Covering a protein surface where nonpolar side chains lie among polar groups and exposed backbone poses a chemical problem: a binder has to bury the former without stranding the latter away from water. Here the surface belongs to cytochrome c4 from Alcaligenaceae, and an 81-residue minibinder meets it with its third and fourth helices. Every structure and outcome below is computed, and none comes from a measurement.

Target sequence: MKKLLKGLGIAFAFATCTQTALAQDATITPDPKRGELLFTQGDVNRGVIPCFSCHGEGGNSVIATQPSLAGHPAGYIVAQLNNLDLTPEGPQKHRNNYEGFTNSMVMMAVAPALTPQDRADIAAYVSGLKLTGPAKSQNAGDLEFVHRGREIWRAGIPERGVPACAACHGVSGKGMPEQYPFLAGQHPEYLYGQLRAFADGYRNNGGTENMMGTIANRMSIADMKAVADYAAGLR

Starting binder sequence: MNKEVVEEFIEILKEELKKLGIEKDPELKELLEKMKNAKELYELFKNFSDFAKIVDQLGKSVFNIIMQFVLFVVKLAEAAQ

Co-folded model of the target and the binder:
Amino acid sequence: MKKLLKGLGIAFAFATCTQTALAQDATITPDPKRGELLFTQGDVNRGVIPCFSCHGEGGNSVIATQPSLAGHPAGYIVAQLNNLDLTPEGPQKHRNNYEGFTNSMVMMAVAPALTPQDRADIAAYVSGLKLTGPAKSQNAGDLEFVHRGREIWRAGIPERGVPACAACHGVSGKGMPEQYPFLAGQHPEYLYGQLRAFADGYRNNGGTENMMGTIANRMSIADMKAVADYAAGLR
Amino acid sequence: MNKEVVEEFIEILKEELKKLGIEKDPELKELLEKMKNAKELYELFKNFSDFAKIVDQLGKSVFNIIMQFVLFVVKLAEAAQ
Repeated sequence: MKKLLKGLGIAFAFATCTQTALAQDATITPDPKRGELLFTQGDVNRGVIPCFSCHGEGGNSVIATQPSLAGHPAGYIVAQLNNLDLTPEGPQKHRNNYEGFTNSMVMMAVAPALTPQDRADIAAYVSGLKLTGPAKSQNAGDLEFVHRGREIWRAGIPERGVPACAACHGVSGKGMPEQYPFLAGQHPEYLYGQLRAFADGYRNNGGTENMMGTIANRMSIADMKAVADYAAGLR
Repeated sequence: MNKEVVEEFIEILKEELKKLGIEKDPELKELLEKMKNAKELYELFKNFSDFAKIVDQLGKSVFNIIMQFVLFVVKLAEAAQ
């Protein structure tokens, strides 16, 4: 369908420079004030759950298995909400539940109630929030463990083909526009669970060609824990 | 706010605490009462957030109580239609 539309779309787009197909993507205007209302109040009549009840006031989570959302790029948030919705057509990216490691089943029950406009609005709101209650490294006293996490973060694991985490997530773990999440100060339990889910195929939405899945699959469990703990300590 | 749906949710949360072996915790009991007596949904949602935080601090899984919270909001939506 899209291949046929793209082949015809080149000629069609030039013949109809104001064509509606491109306008559909441009018709969603994010409204962070509406996003704030959805985040703090939900919309009970539509079964929309108040996000803050699990993700914390201002997107600052105090529950180790529920990620903080403050400061994530808006495009990242929209993508996660889309990939938690069980109703897509054709090949899809996903965030499946990995029993024992993730709680994605909660968000898989939540995401279908959110319209595309809701997702854009929430994402616009949370991307402007600041992480004021960051998680802490749980192993700051274990110097070898801390040094290993820092080494992986800054230099990767070259002998296994793992690139430096900082190359995409930033030296300080604050992400990059649109697609690289803000990891600094995130719960280490959450980060470790996501690396396990990527490595074992329960999450495949890790960028182009599922890059995070490939990276995580090349890491040992000990290295996953070390780098997750290091990222939790970033500021 | 549908009082019957709220009271059913409170009883479900009490049963989950019993399964976790923490039903006698005084802070959790206080939060259950605050949720039961909440005058506005935001107050209930905030007290649930605190409830889940305490369960987590006590070293217990929050998965079941969070799933019950999700179902509770769905039930509120159904009752409003």

Each mutant is compared with the baseline, the best design so far. All substitutions are in the binder.

With serine in place of Val70, the binder likely ranks far below the baseline. Valine, on helix 4, rests against target Ile49 and Val110. Serine only grazes Ile49, and binder Phe69 loses that contact too. A small hydroxyl side chain seems a poor cover for this nonpolar patch.

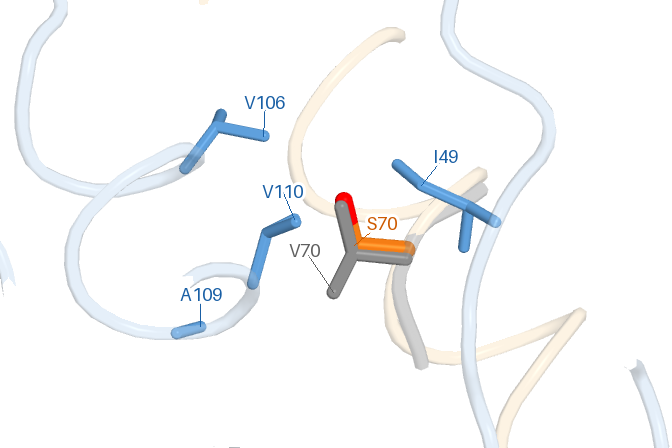
Serine (orange) in place of Val70 (gray), with target Ile49, Val106, Ala109 and Val110 in blue. The close-ups each come from a single predicted structure, whose polar contacts are dashed; the description keeps to bonds found in a majority of the models.

If leucine goes in place of Lys46, the baseline is predicted to remain the better binder. This helix 3 lysine lies against target Phe52, which leucine hardly reaches. Lysine's long, flexible chain may fit the ring better than a shorter, branched one.

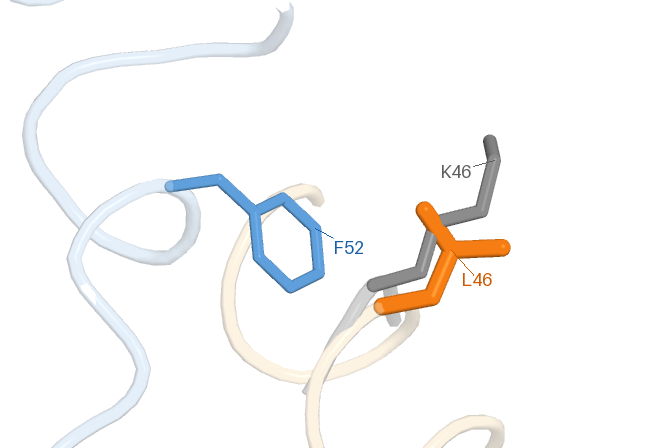
Leucine in place of Lys46, beside target Phe52.

A mutant with asparagine in place of Leu41 shows increased predicted affinity and becomes the baseline. Leucine, on helix 3, leans on target Val44, whereas asparagine only brushes it. The contacts do not explain the gain.

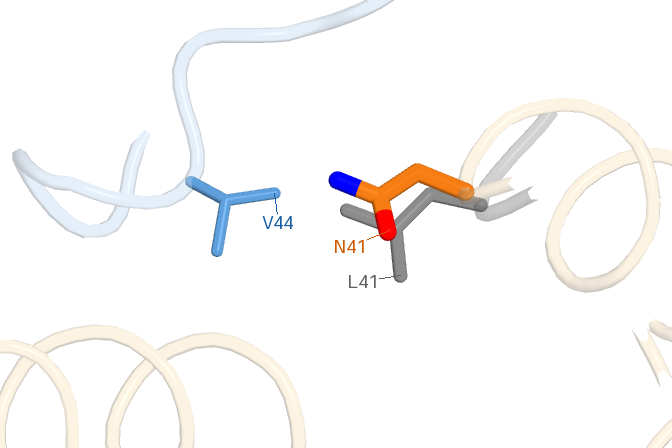
Asparagine in place of Leu41, beside target Val44.

With valine in place of Ala77, the binder likely ranks below the baseline. Alanine, on helix 4, skims target residues Val44 through Gly47. Valine meets Val44 and Asn45 more fully, but binder Val70 loses target Val110, suggesting that the extra bulk shifts the helix.

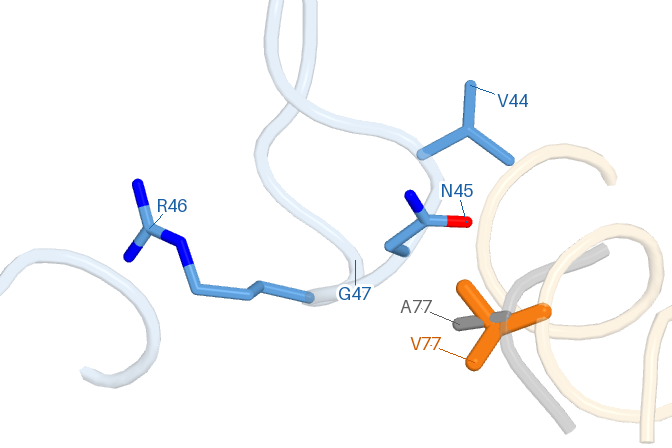
Valine in place of Ala77, near target Val44, Asn45, Arg46 and Gly47.

If phenylalanine goes in place of Val73, the mutant is expected to match the baseline, which stays. Valine, on helix 4, contacts target Gly47 and Ile49, while the ring spreads over Val44, Val48, Ile49 and Pro50. Binder Phe45 meanwhile trades target Val44 for Gln41, so the ring may mostly redistribute the packing.

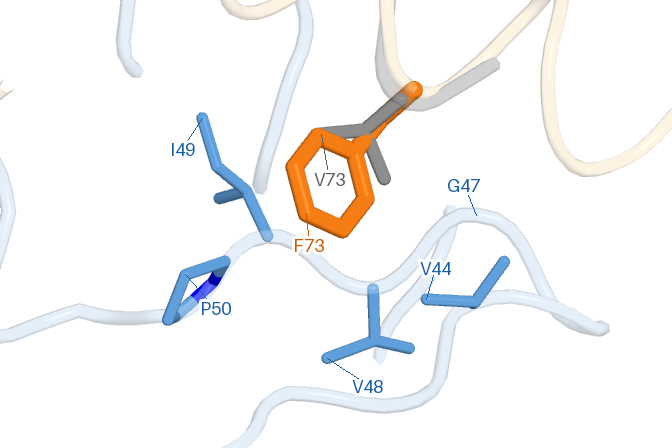
Phenylalanine in place of Val73, near target Val44 and Gly47 through Pro50.

A mutant with arginine in place of Phe45 shows sharply decreased predicted affinity. From helix 3, phenylalanine nestles among target Val44, Pro50 and Phe52, and its backbone hydrogen-bonds to target Ser53. The mutant cannot be placed reliably on the target, perhaps because a charge is hard to bury there.

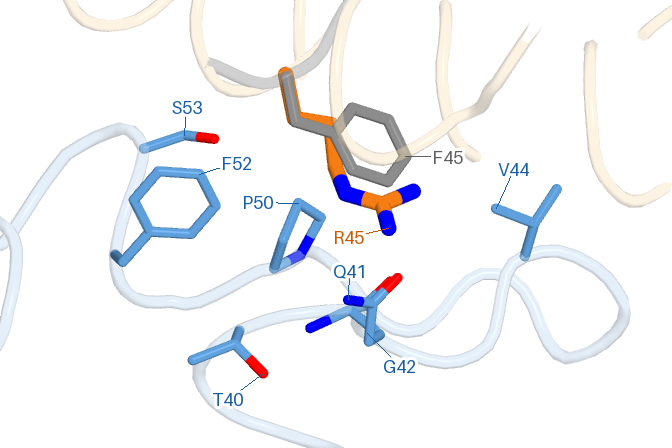
Arginine in place of Phe45, laid onto the baseline's pose near target Val44, Pro50, Phe52 and Ser53.

With valine in place of Phe45 and tryptophan in place of Asp56, the binder likely ranks far below the baseline. Asp56, also on helix 3, normally touches target Ile63 and hydrogen-bonds to the backbone of target Ala64. No dependable binding arrangement emerges for the mutant; the missing phenyl ring, the bulky tryptophan or both could be responsible.

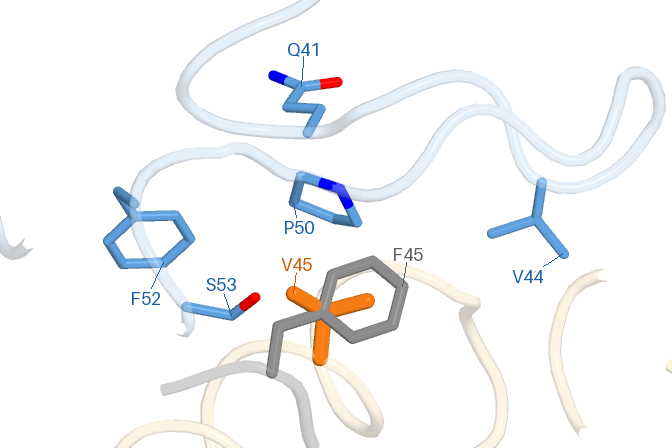
Valine in place of Phe45, near target Val44, Pro50, Phe52 and Ser53.

If threonine goes in place of Phe69, the baseline is predicted to be outperformed, so the substitution is kept. The helix 4 ring covers target Ile49, Pro50 and Ser53; threonine retains only Ile49. Binder Phe45 now settles against target Ile49 and Ser53, and binder Val73 reaches target Val44. This repacking may outweigh the losses: binder Phe45 and Ser49 give up their hydrogen bonds to target Ser53, and binder Val70 leaves target Ile49.

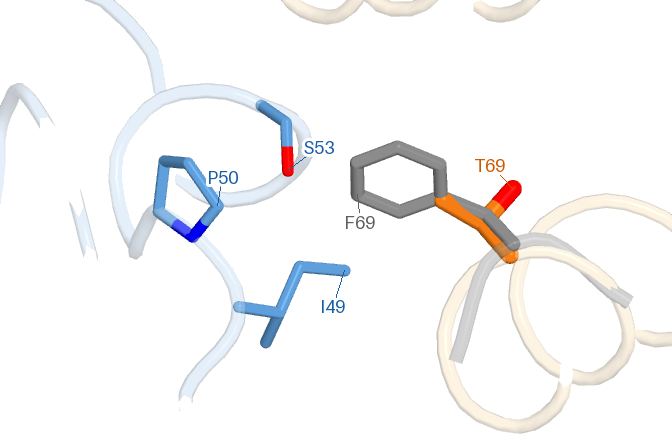
Threonine in place of Phe69, near target Ile49, Pro50 and Ser53.

A mutant with valine in place of Asp56 shows greatly decreased predicted affinity. Valine cannot make the hydrogen bond to target Ala64 and scarcely meets target Ile63, which binder Val62 also loses. Together these changes probably loosen the hold on that target loop.

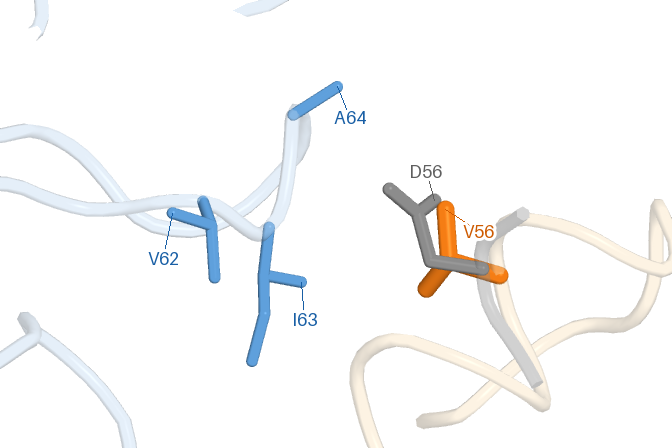
Valine in place of Asp56, near target Val62, Ile63 and Ala64.

With asparagine in place of Ile66 and isoleucine in place of Val70, the binder likely ranks alongside the baseline, and neither is kept. On helix 4, asparagine gives up target Cys54, keeps Val106 and turns the contact with Gln66 into a hydrogen bond. The new isoleucine adds target Val106 to Ala109 and Val110, while binder Asp56 loses its bond to target Ala64. Gains and losses may cancel.

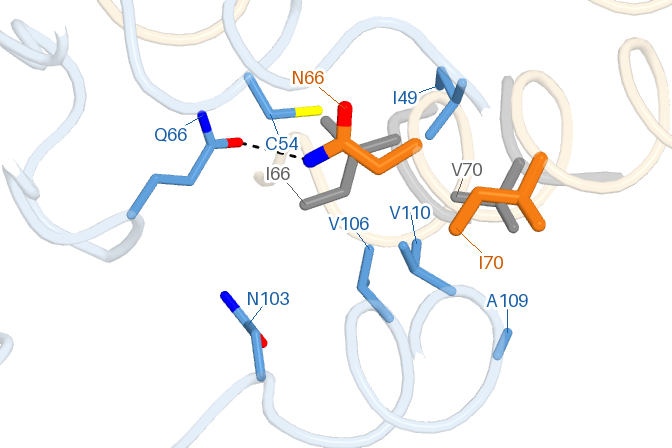
Asparagine in place of Ile66 and isoleucine in place of Val70, near target Cys54, Gln66, Val106, Ala109 and Val110.

If tyrosine goes in place of Phe45 and valine in place of Met67, the baseline is expected to remain much the better binder. Tyrosine keeps target Pro50, Phe52 and Ser53 but loses Val44 and Ile49. On helix 4, valine all but loses methionine's contact with target Val106. Binder Val70, Val73 and Ala77 also part from target Ala109, Val44 and Asn45, respectively. The effects of the added hydroxyl and the shortened chain cannot be separated.

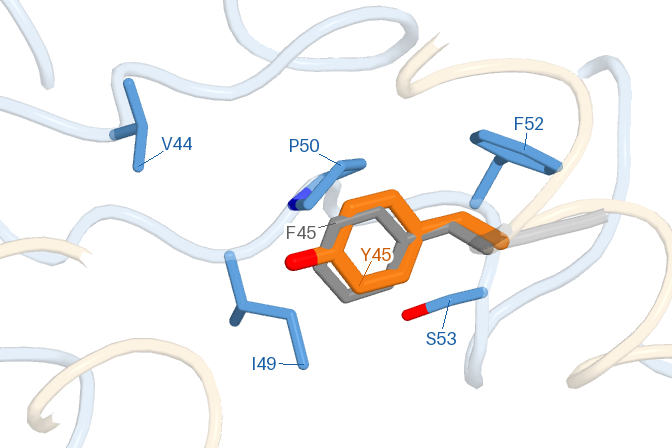
Tyrosine in place of Phe45, near target Val44, Ile49, Pro50, Phe52 and Ser53.

A mutant with lysine in place of Tyr42 roughly matches the baseline in predicted affinity and is set aside. The helix 3 tyrosine lies against target Phe52 and hydrogen-bonds to target Glu57, whereas lysine only brushes target Thr40 and Phe52. The contacts do not show why this costs so little.

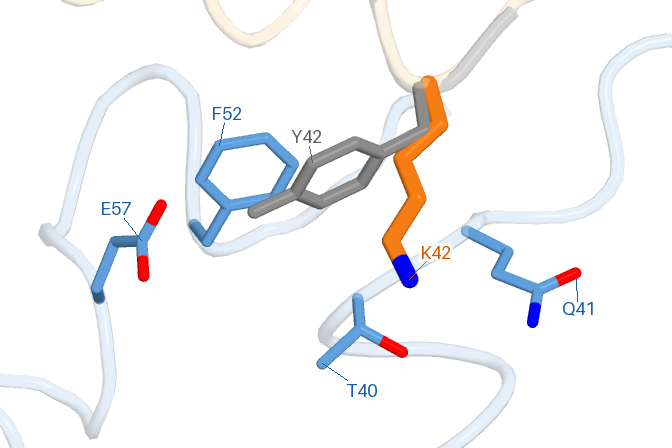
Lysine in place of Tyr42, near target Thr40, Gln41, Phe52 and Glu57.

With aspartate in place of Asn41, the binder likely ranks level with the baseline, so asparagine stays. Both side chains make only glancing contact with target Val44, suggesting a position exposed enough to tolerate a charge.

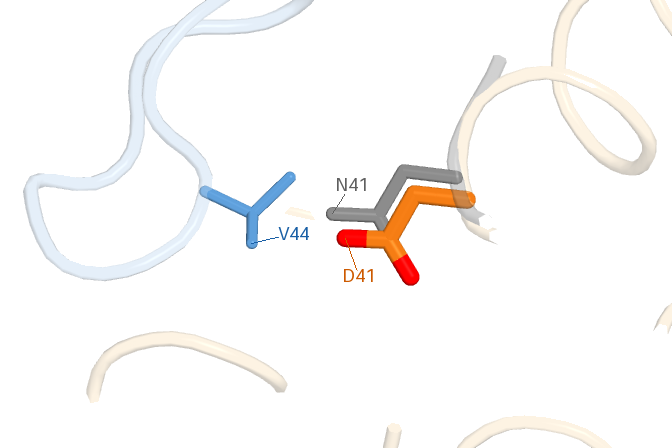
Aspartate in place of Asn41, beside target Val44.

If phenylalanine goes in place of Ile66 and arginine in place of Val74, the baseline is predicted to be outperformed, and both carry forward. The ring meets target Cys54, Gln66 and Val106, as isoleucine does. Further along helix 4, where valine has no lasting contact, arginine hydrogen-bonds to the backbone of target Ala109. Binder Asp56 loses its bond to target Ala64, and binder Val62 leaves target Ile63. Fuller packing, the new bond or both may account for the gain.

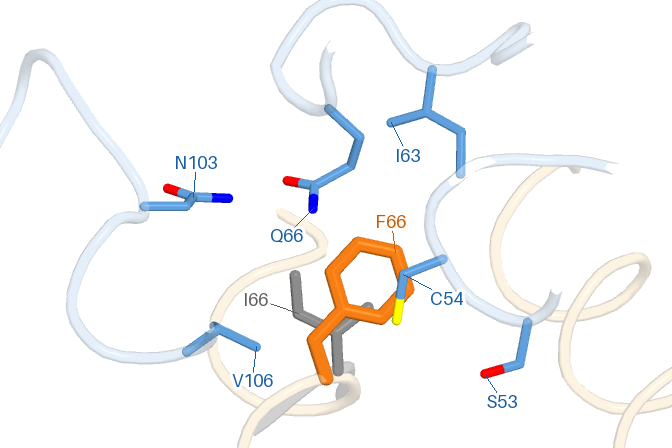
Phenylalanine in place of Ile66, near target Cys54, Gln66 and Val106.

A mutant with asparagine in place of Phe63 has about the baseline's predicted affinity and is not kept. The helix 4 ring spans target Asn103, Met105 and Val106. Asparagine holds only Asn103 but hydrogen-bonds to it, and binder Met67 gains target Ala109, which together may compensate.

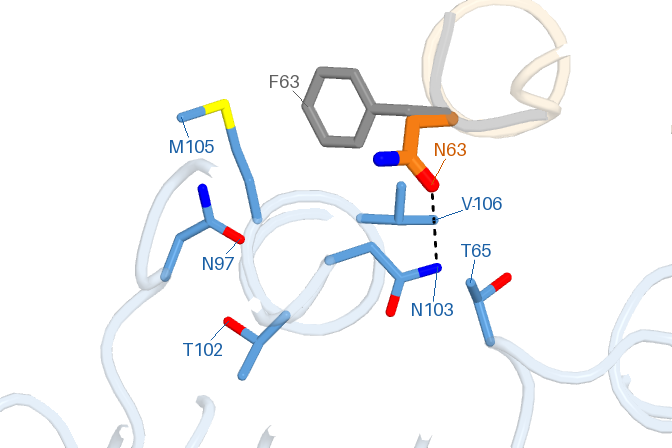
Asparagine in place of Phe63, near target Asn103, Met105 and Val106.

With tyrosine in place of Phe63, the binder likely ranks alongside the baseline, so phenylalanine stays. Either ring covers target Asn103, Met105 and Val106, and the hydroxyl appears to add little.

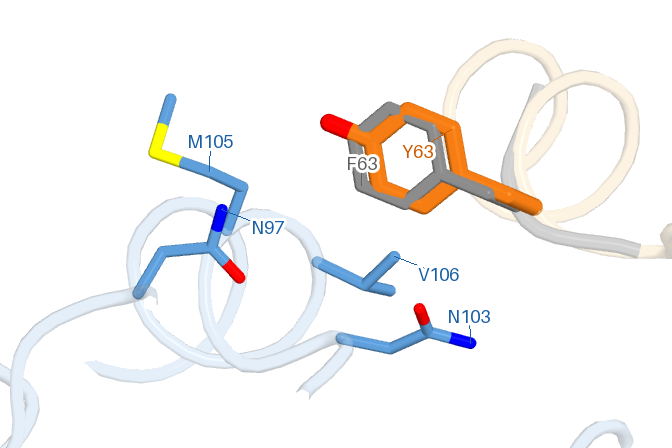
Tyrosine in place of Phe63, near target Asn97, Asn103, Met105 and Val106.

The best design overall carries Asn41, Phe66, Thr69 and Arg74. It is predicted to rank far above the starting binder, and its interface is modelled with confidence.

Final binder sequence: MNKEVVEEFIEILKEELKKLGIEKDPELKELLEKMKNAKENYELFKNFSDFAKIVDQLGKSVFNIFMQTVLFVRKLAEAAQ

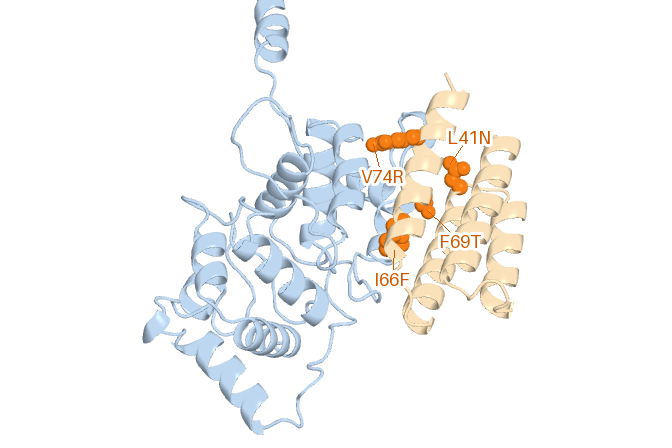
The final complex, with the target pale blue, the binder pale orange and the side chains that differ from the start as orange spheres.

Against this target, the predictions favor a nonpolar core: binder Phe45 among target Val44, Ile49, Pro50 and Phe52, and an aliphatic side chain at binder position 70 against target Ala109 and Val110. Around it they favor binder Lys46 along target Phe52 and binder Asp56 beside target Ile63, although the aspartate's hydrogen bond appears dispensable. They also prefer a small polar residue at binder position 41, threonine over phenylalanine at 69 and, as a pair, phenylalanine at 66 with arginine at 74 reaching the target backbone. Binder positions 42, 63 and 73 tolerate the alternatives tried. The substitutions to avoid are arginine at 45, serine at 70, valine at 56 or 77 and leucine at 46, along with both double mutants that replace Phe45.